An arginine on an exposed loop marks the binding site on this target, a LytTR family transcriptional regulator from Chitinophagaceae. The binder is a 92-residue minibinder. Every structure and binding outcome described here is computed rather than measured.

Target sequence: MIEYVENLKKHTRILVQKGIETLALKLEDVVLFYTQNRVVFVLDKEDHRYIYNKSLSELEEELDPHEFFRVNRQYILHIDAIKSFKPYERGKLQIRLNVENNSHTIVVSQHTAPVFKKWICTA

Starting binder sequence: MADRHGERRELIDEFRRFAERFGPDEDEDEEFDESLEELEEAVRLMLRFARLFLQLLEQAGGDEEIEEFYSLAYAMYLRYRREAERRRRRQQ

A model of the two together, with the target as the first chain:
């Protein structure tokens, strides 16, 4: 048994809603989090969608910044979900996800692009 | 009597139109522009939708699509209710 020293930065699961059920979703299975209608959604590797009952800002504070990055006000991505990125408009980046049925258009602002690139190389 | 699929479709469409009033979330975040009166009205409507979806679930049993709409309507209700409560506390 781990004495106490429970490393609070080692959250491995989060509680999410799927319909009327609550379940513990492994963070390693998460592709991304996003907002819609001020509600936070979670997408997993199997293209399942769940609801998380806190804001993206609150969620960001709970996540390991080596594994997750908030690319804009609407999206937080897992590092392993990013397949590639390309130039998009003036100074922005468009992210390609490592999933088969991507319906999300994810853009990194000009201001965020340098930080994002550093994160990708150091996470 | 409308068939069960017709009632379900109409409710889903009505809820989607209602939800669109809160716009696409691309640049929206946790900040609310609504007045307290607008927030309270939104809260009432969101709860009404959640109750209607729950009623459909009770009639039909497990229905994955309706469960997701219930979950969304209820999550919106909770989010907006929390903001309305925050506003009332600040007005005191």
């Amino acid at each position: 048994m781990i004495e106490y020293v429970e490393n609070l930065k080692k959250h491995t699961r989060i509680l999410v809603q799927k319909g009327i059920e609550t379940l513990a979703l492994k963070l390693e299975d998460v592709v991304l989090f996003y907002t819609q209608n001020r509600v936070v959604f979670v997408l997993d590797k199997e293209d399942h969608r769940y609801i998380y009952n806190k804001s993206l800002s609150e969620l960001e504070e709970e996540l390991d910044p080596h594994e997750f990055f908030r690319v804009n006000r609407q999206y937080i991505l897992h590092i392993d979900a990013i397949k590639s990125f390309k130039p998009y408009e003036r100074g922005k980046l468009q992210i390609r996800l490592n999933v088969e049925n991507n319906s999300h258009t994810i853009v990194v602002s000009q201001h965020t692009a340098p930080v994002f690139k550093k994160w990708i190389c150091t996470a | 009597m409308a068939d069960r699929h017709g009632e379900r479709r109409e409710l889903i469409d009505e809820f989607r139109r209602f939800a669109e009033r809160f716009g696409p979330d691309e640049d929206e975040d946790e900040e609310f522009d609504e007045s307290l009166e607008e927030l309270e009205e939104a809260v009432r409507l969101m709860l009404r939708f959640a109750r209607l979806f729950l009623q459909l679930l009770e009639q039909a049993g497990g229905d994955e699509e309706i469960e997701e709409f219930y979950s969304l309507a209820y999550a919106m209700y909770l989010r907006y209710r929390r903001e309305a409560e925050r506003r009332r506390r600040r007005q005191q």

The arginine is target R38. The starting design, which is the first lead, approaches it with F32 and E34 from a long loop and with Y80 from helix 3. That helix also lies across target G19, I20, V39 and I51. All mutations are in the binder.

Trial 1 combines L47→R, S71→A and M76→T. Provided all three are present, the binder's hold is predicted to loosen. In helix 3, S71 rests against target G19 and M76 against target N37 and V39, while L47 in helix 2 has no stable target contact. The variant cannot be placed reliably. A charge in place of leucine could disturb the fold, and threonine may be too short to replace methionine.

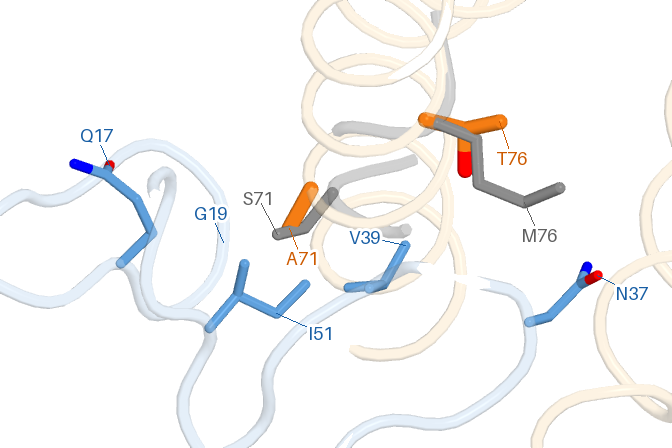
S71→A and M76→T near target G19, N37 and V39, with old side chains gray, new ones orange and target residues blue. In every panel, a dashed line is a polar contact in that particular model; the discussion ignores those that don't recur across predictions.

In trial 2, D33→V, E34→Q and E68→M together strongly disfavor predicted binding. In the current lead, loop residue D33 grazes target R38, E34 forms a salt bridge with it, and E68 in helix 3 forms another with target R49. No dependable binding mode emerges, plausibly because three negative charges are removed opposite a basic surface.

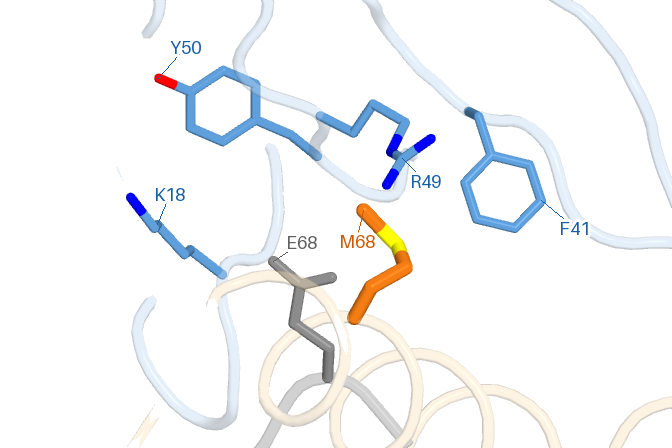
E68→M near target K18, F41 and R49.

Trial 3 introduces A19→G and D25→E, and the modelled complex stays about as stable as before. A19 in helix 1 makes a backbone hydrogen bond to target N37, and D25 only skims that target loop. Neither replacement keeps a stable contact, so these interactions appear dispensable. Binder M76 also leaves target N37, while binder L78 meets target N53.

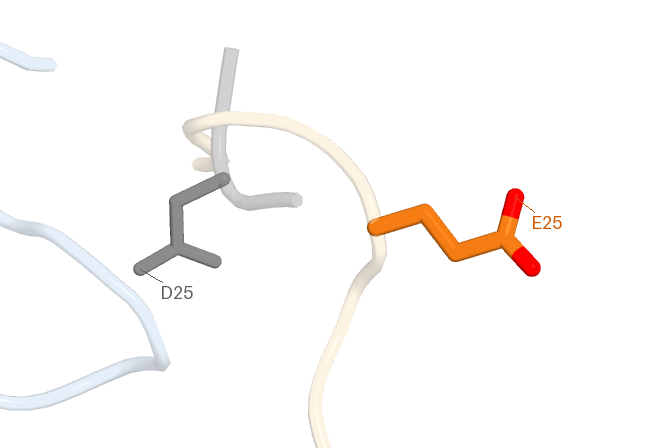
D25→E, with the old binder laid onto the new pose and no target residue close enough to be drawn.

The E34→L, E68→I variant of trial 4 is predicted to bind far less avidly than the current lead. Hydrophobic side chains cannot form the salt bridges to target R38 and R49, and the binder's position becomes uncertain. Together with trial 2, this suggests that at least one of these glutamates matters.

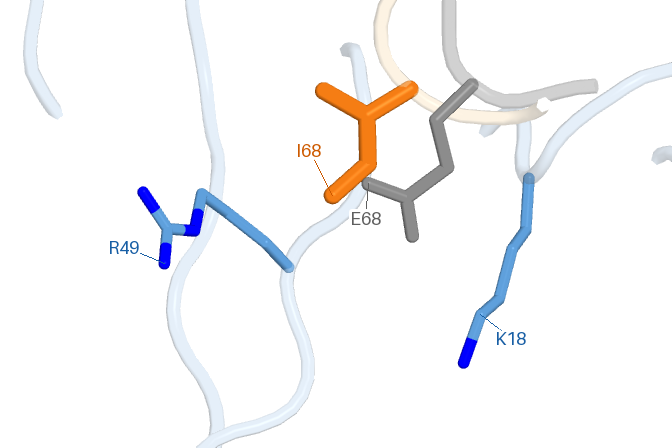
E68→I near target K18 and R49.

Trial 5 pairs S71→A with M76→Y. With both present, the computed hold is essentially unchanged. Alanine still sits against target G19, and tyrosine covers target N37 and V39 as methionine does, although binder Y80 stops packing against target R38. The tolerance of A71 here points toward L47→R or M76→T as the difficulty in trial 1.

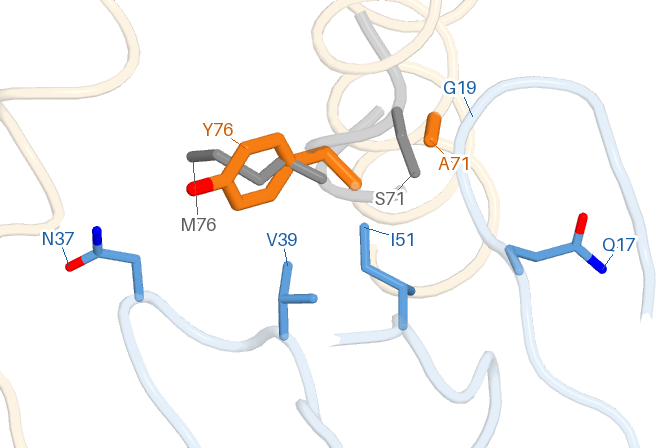
M76→Y and S71→A near target G19, N37 and V39.

In trial 6, E30→R and Y80→Q heavily disfavor modelled binding. Loop residue E30 accepts hydrogen bonds from target S55 and S57, and Y80 both lies against target R38 and hydrogen-bonds to it. The variant finds no reliable placement. Charge reversal near the target's arginines and loss of the aromatic ring are both plausible causes.

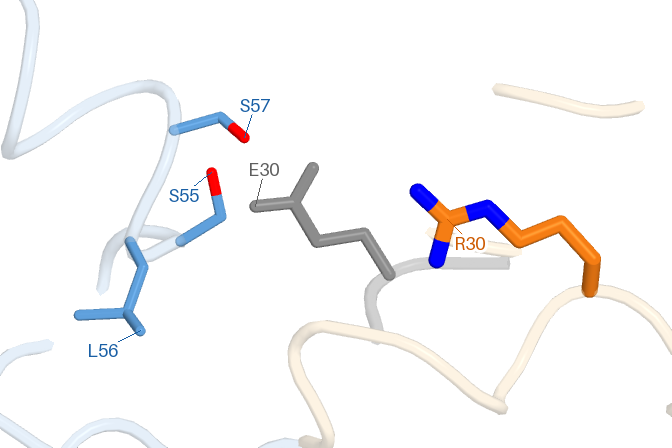
E30→R near target S55, L56 and S57, with the variant laid onto the earlier design's pose.

With E28→Q and S71→T in trial 7, the predicted complex remains much as it was. Loop position 28 trades a faint contact with target T35 for one with target R73. Threonine hydrogen-bonds to the backbone of target G19 and touches target I51, and binder E30 gains a salt bridge with target R70. These additions bring no clear benefit, and the starting design remains the current lead.

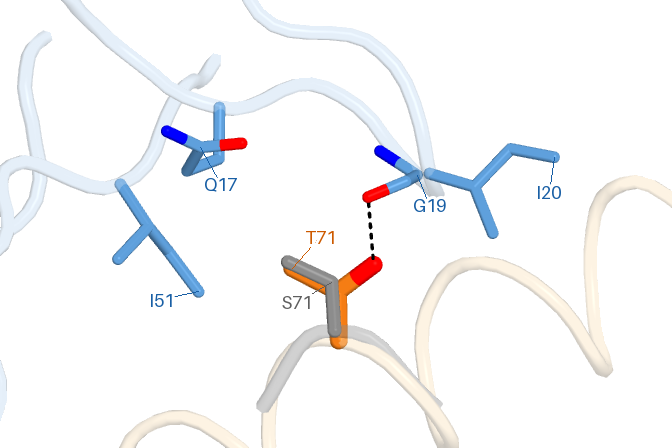
S71→T near target G19, I20 and I51.

The A19→I, E28→N variant of trial 8 is predicted to bind far more avidly than the current lead, and replaces it. Position 19 gives up its hydrogen bond and merely brushes target N37. Whereas E28 hardly reaches target T35, N28 settles against target R73, and binder D29 now lies on target T35 and R38. The shorter, neutral side chain may seat the loop better, though isoleucine could also contribute.

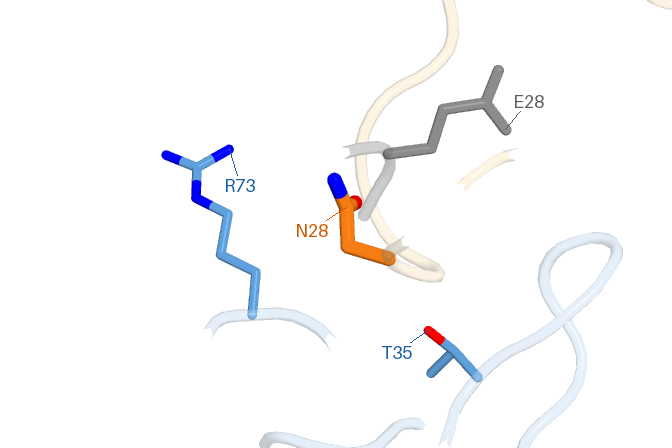
E28→N near target T35 and R73.

Trial 9 adds D29→Y and E30→F to this lead. Once both are present, the hold is expected to loosen greatly. D29 contacts target T35, R38 and S55 and hydrogen-bonds to the backbone of target L56, while E30 hydrogen-bonds to target S57. Tyrosine instead lies on target T35, Q36 and Q74, and phenylalanine on target R73. Aromatic packing seems a poor substitute for carboxylates on this polar patch.

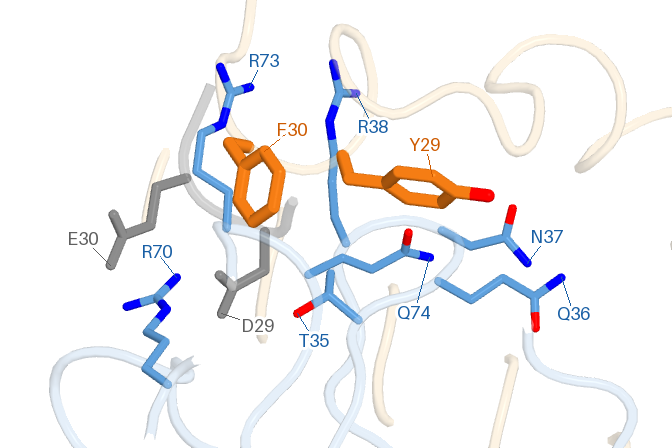
D29→Y and E30→F near target T35, Q36, R73 and Q74, with the old binder laid onto the new pose.

In trial 10, F32→W with Y80→H sharply disfavors predicted binding. Both original rings lie against target R38, as suits aromatic groups beside an arginine. One ring grows while the other becomes smaller and more polar. The resulting model is too uncertain to show which matters.

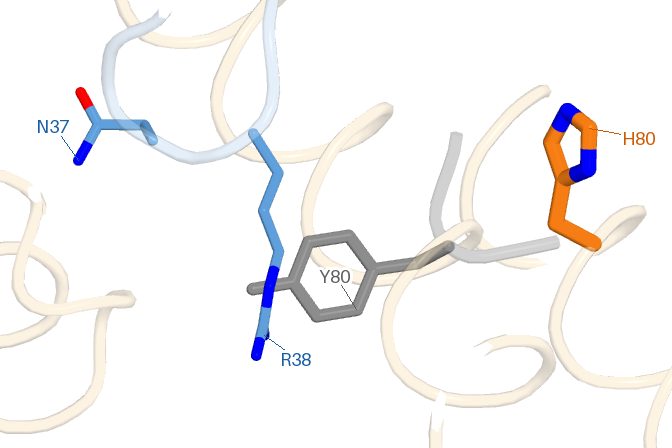
Y80→H near target N37 and R38, with the variant laid onto the earlier design's pose.

Trial 11 makes S71→G and Y80→W, and the computed complex weakens. Glycine only grazes target G19 and I51, where serine rests on G19, and it may also destabilize helix 3. Tryptophan keeps the packing against target R38 but loses tyrosine's hydrogen bond to it.

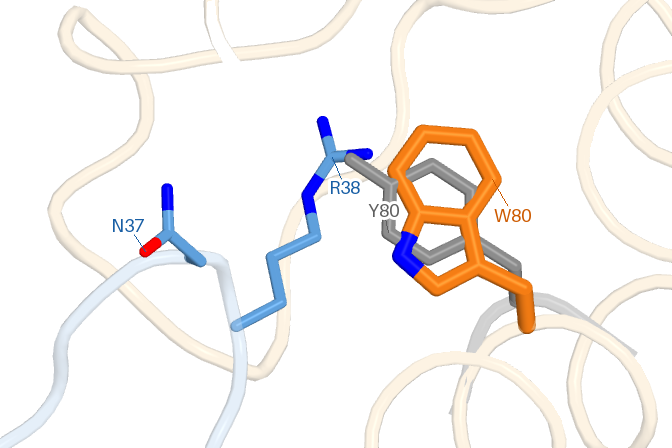
Y80→W near target N37 and R38.

The D29→R, E30→N, E31→D variant of trial 12 is likely to bind much less avidly than the current lead, according to the prediction. R29 loses the aspartate's packing and, despite a backbone hydrogen bond, puts positive charge beside target R38. N30 hydrogen-bonds to target T35 instead of S57. D31 retains the backbone hydrogen bond to target R38 but not E31's salt bridge with target R73. The loop probably needs its negative charge and reach.

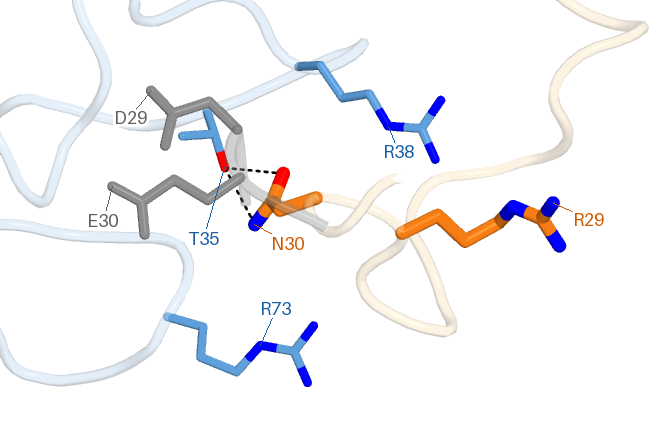
D29→R and E30→N near target T35, R38 and R73, with the old binder laid onto the new pose.

Trial 13 combines E26→Y, F32→L and R82→N. With these in place, the predicted hold slackens considerably. Loop position 26 stays marginal, leucine still meets target R38, and position 82 in helix 3 loses faint contacts with target N53, S55 and E58. Binder D27 and D29 gain salt bridges with target R73 and R70, respectively, but D29 leaves target T35 and R38, and binder E30 leaves target S57. These mixed changes do not clearly explain the decline.

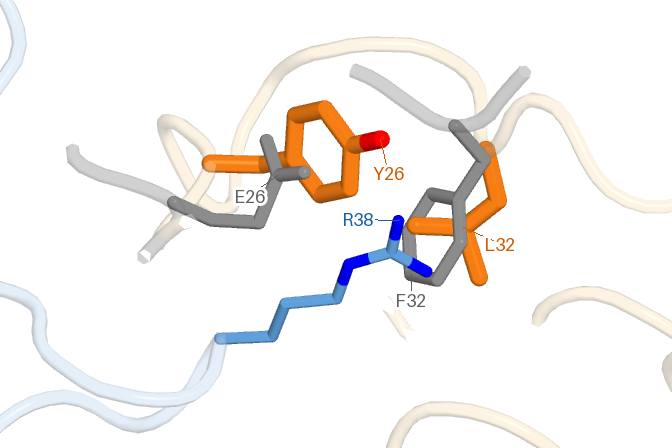
E26→Y and F32→L near target R38.

In trial 14, E34→K and Y80→I weigh heavily against computed binding. Neither new residue holds a stable contact, so target R38 loses a salt bridge, a hydrogen bond and an aromatic neighbor. The arginine would also be expected to repel lysine.

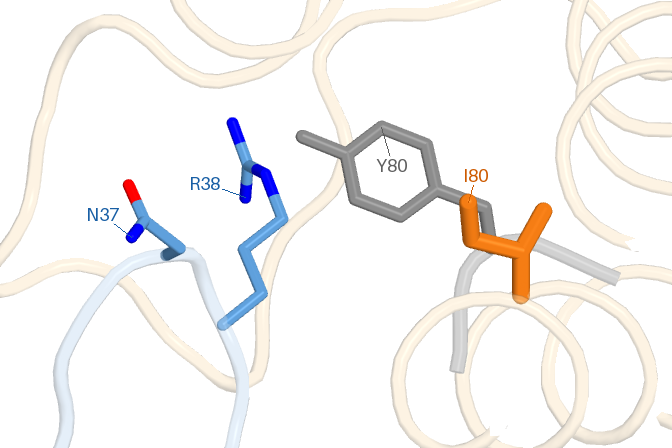
Y80→I near target N37 and R38.

Trial 15 introduces F32→I and R79→Q, and the modelled complex weakens greatly. Isoleucine loses phenylalanine's contact with target R38, while binder D29 slips off target T35 and R38 and binder E30 off target S57. In helix 3, Q79 lies against target R38 and V39, where R79 only grazes R38, and binder E67 reaches target I20. These gains apparently cannot offset the displaced loop.

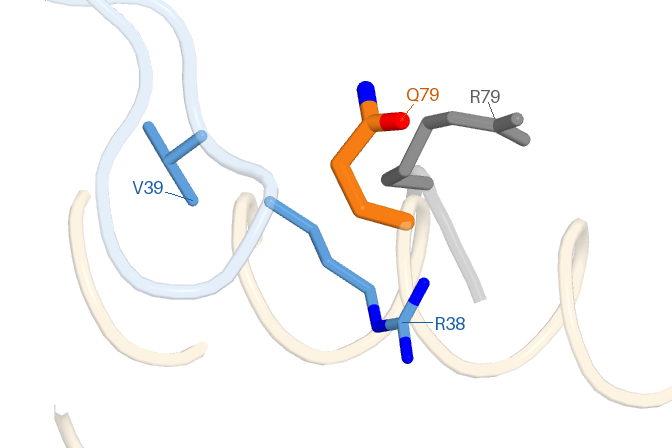
R79→Q near target R38 and V39.

The E26→A, F32→W, S71→A variant of trial 16 is predicted to bind more avidly than the current lead, and is carried forward. Whereas E26 skims the target loop, A26 nestles against target N37 and R38 and makes backbone-to-backbone hydrogen bonds with them, perhaps because its small size allows a closer approach. W32 and A71 preserve the packing on target R38 and G19, respectively. Binder N28 adds a backbone hydrogen bond to target R38, and binder E30 forms salt bridges with target R70 and R73. Binder D29's packing on target T35 and R38 is lost, as is binder Y80's hydrogen bond. No single mutation can be credited, but the tolerance of W32 casts suspicion on Y80→H in trial 10.

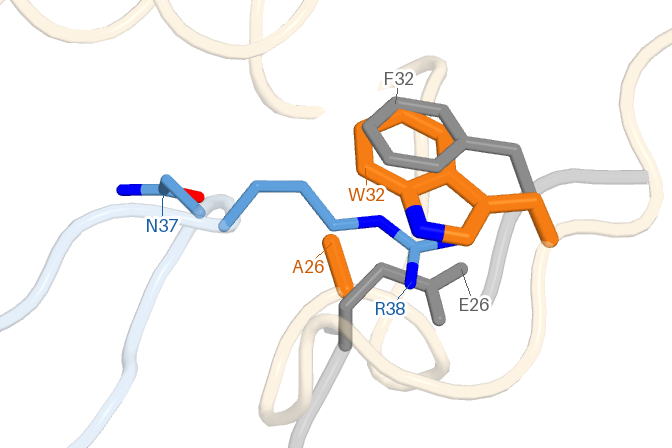
E26→A and F32→W near target N37 and R38.

This variant is the best overall. It carries A19→I, E26→A, E28→N, F32→W and S71→A, has a confidently modelled interface, and is predicted to bind far better than the starting design.

Final binder sequence: MADRHGERRELIDEFRRFIERFGPDADNDEEWDESLEELEEAVRLMLRFARLFLQLLEQAGGDEEIEEFYALAYAMYLRYRREAERRRRRQQ

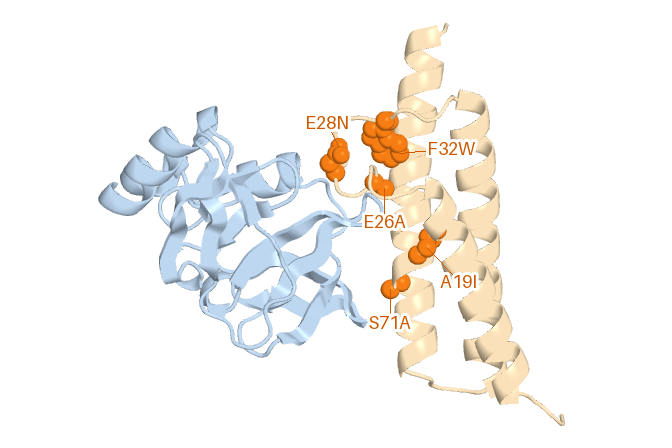
The final complex, with the target pale blue, the binder pale orange and side chains that differ from the start as orange spheres.

The predictions favor a binder that surrounds target R38, with aromatic rings at binder positions 32 and 80, glutamate at 34, and backbone hydrogen bonds from the loop, where A26 and N28 fit closely. They favor glutamates at binder positions 30 and 31 for target R70 and R73, and at 68 for target K18 or R49. Along binder helix 3, Y70 covers target I20, a small residue (serine, alanine or threonine) suits position 71 opposite target G19, A75 fits against target V39 and I51, and methionine or tyrosine at 76 spans target N37 and V39.

Because mutations were always tested in combination, these individual preferences are inferences. The predictions argue against replacing the binder's acids at 29, 30, 34 and 68 with basic or hydrophobic residues, placing aliphatic side chains at 32, or giving up tyrosine at 80.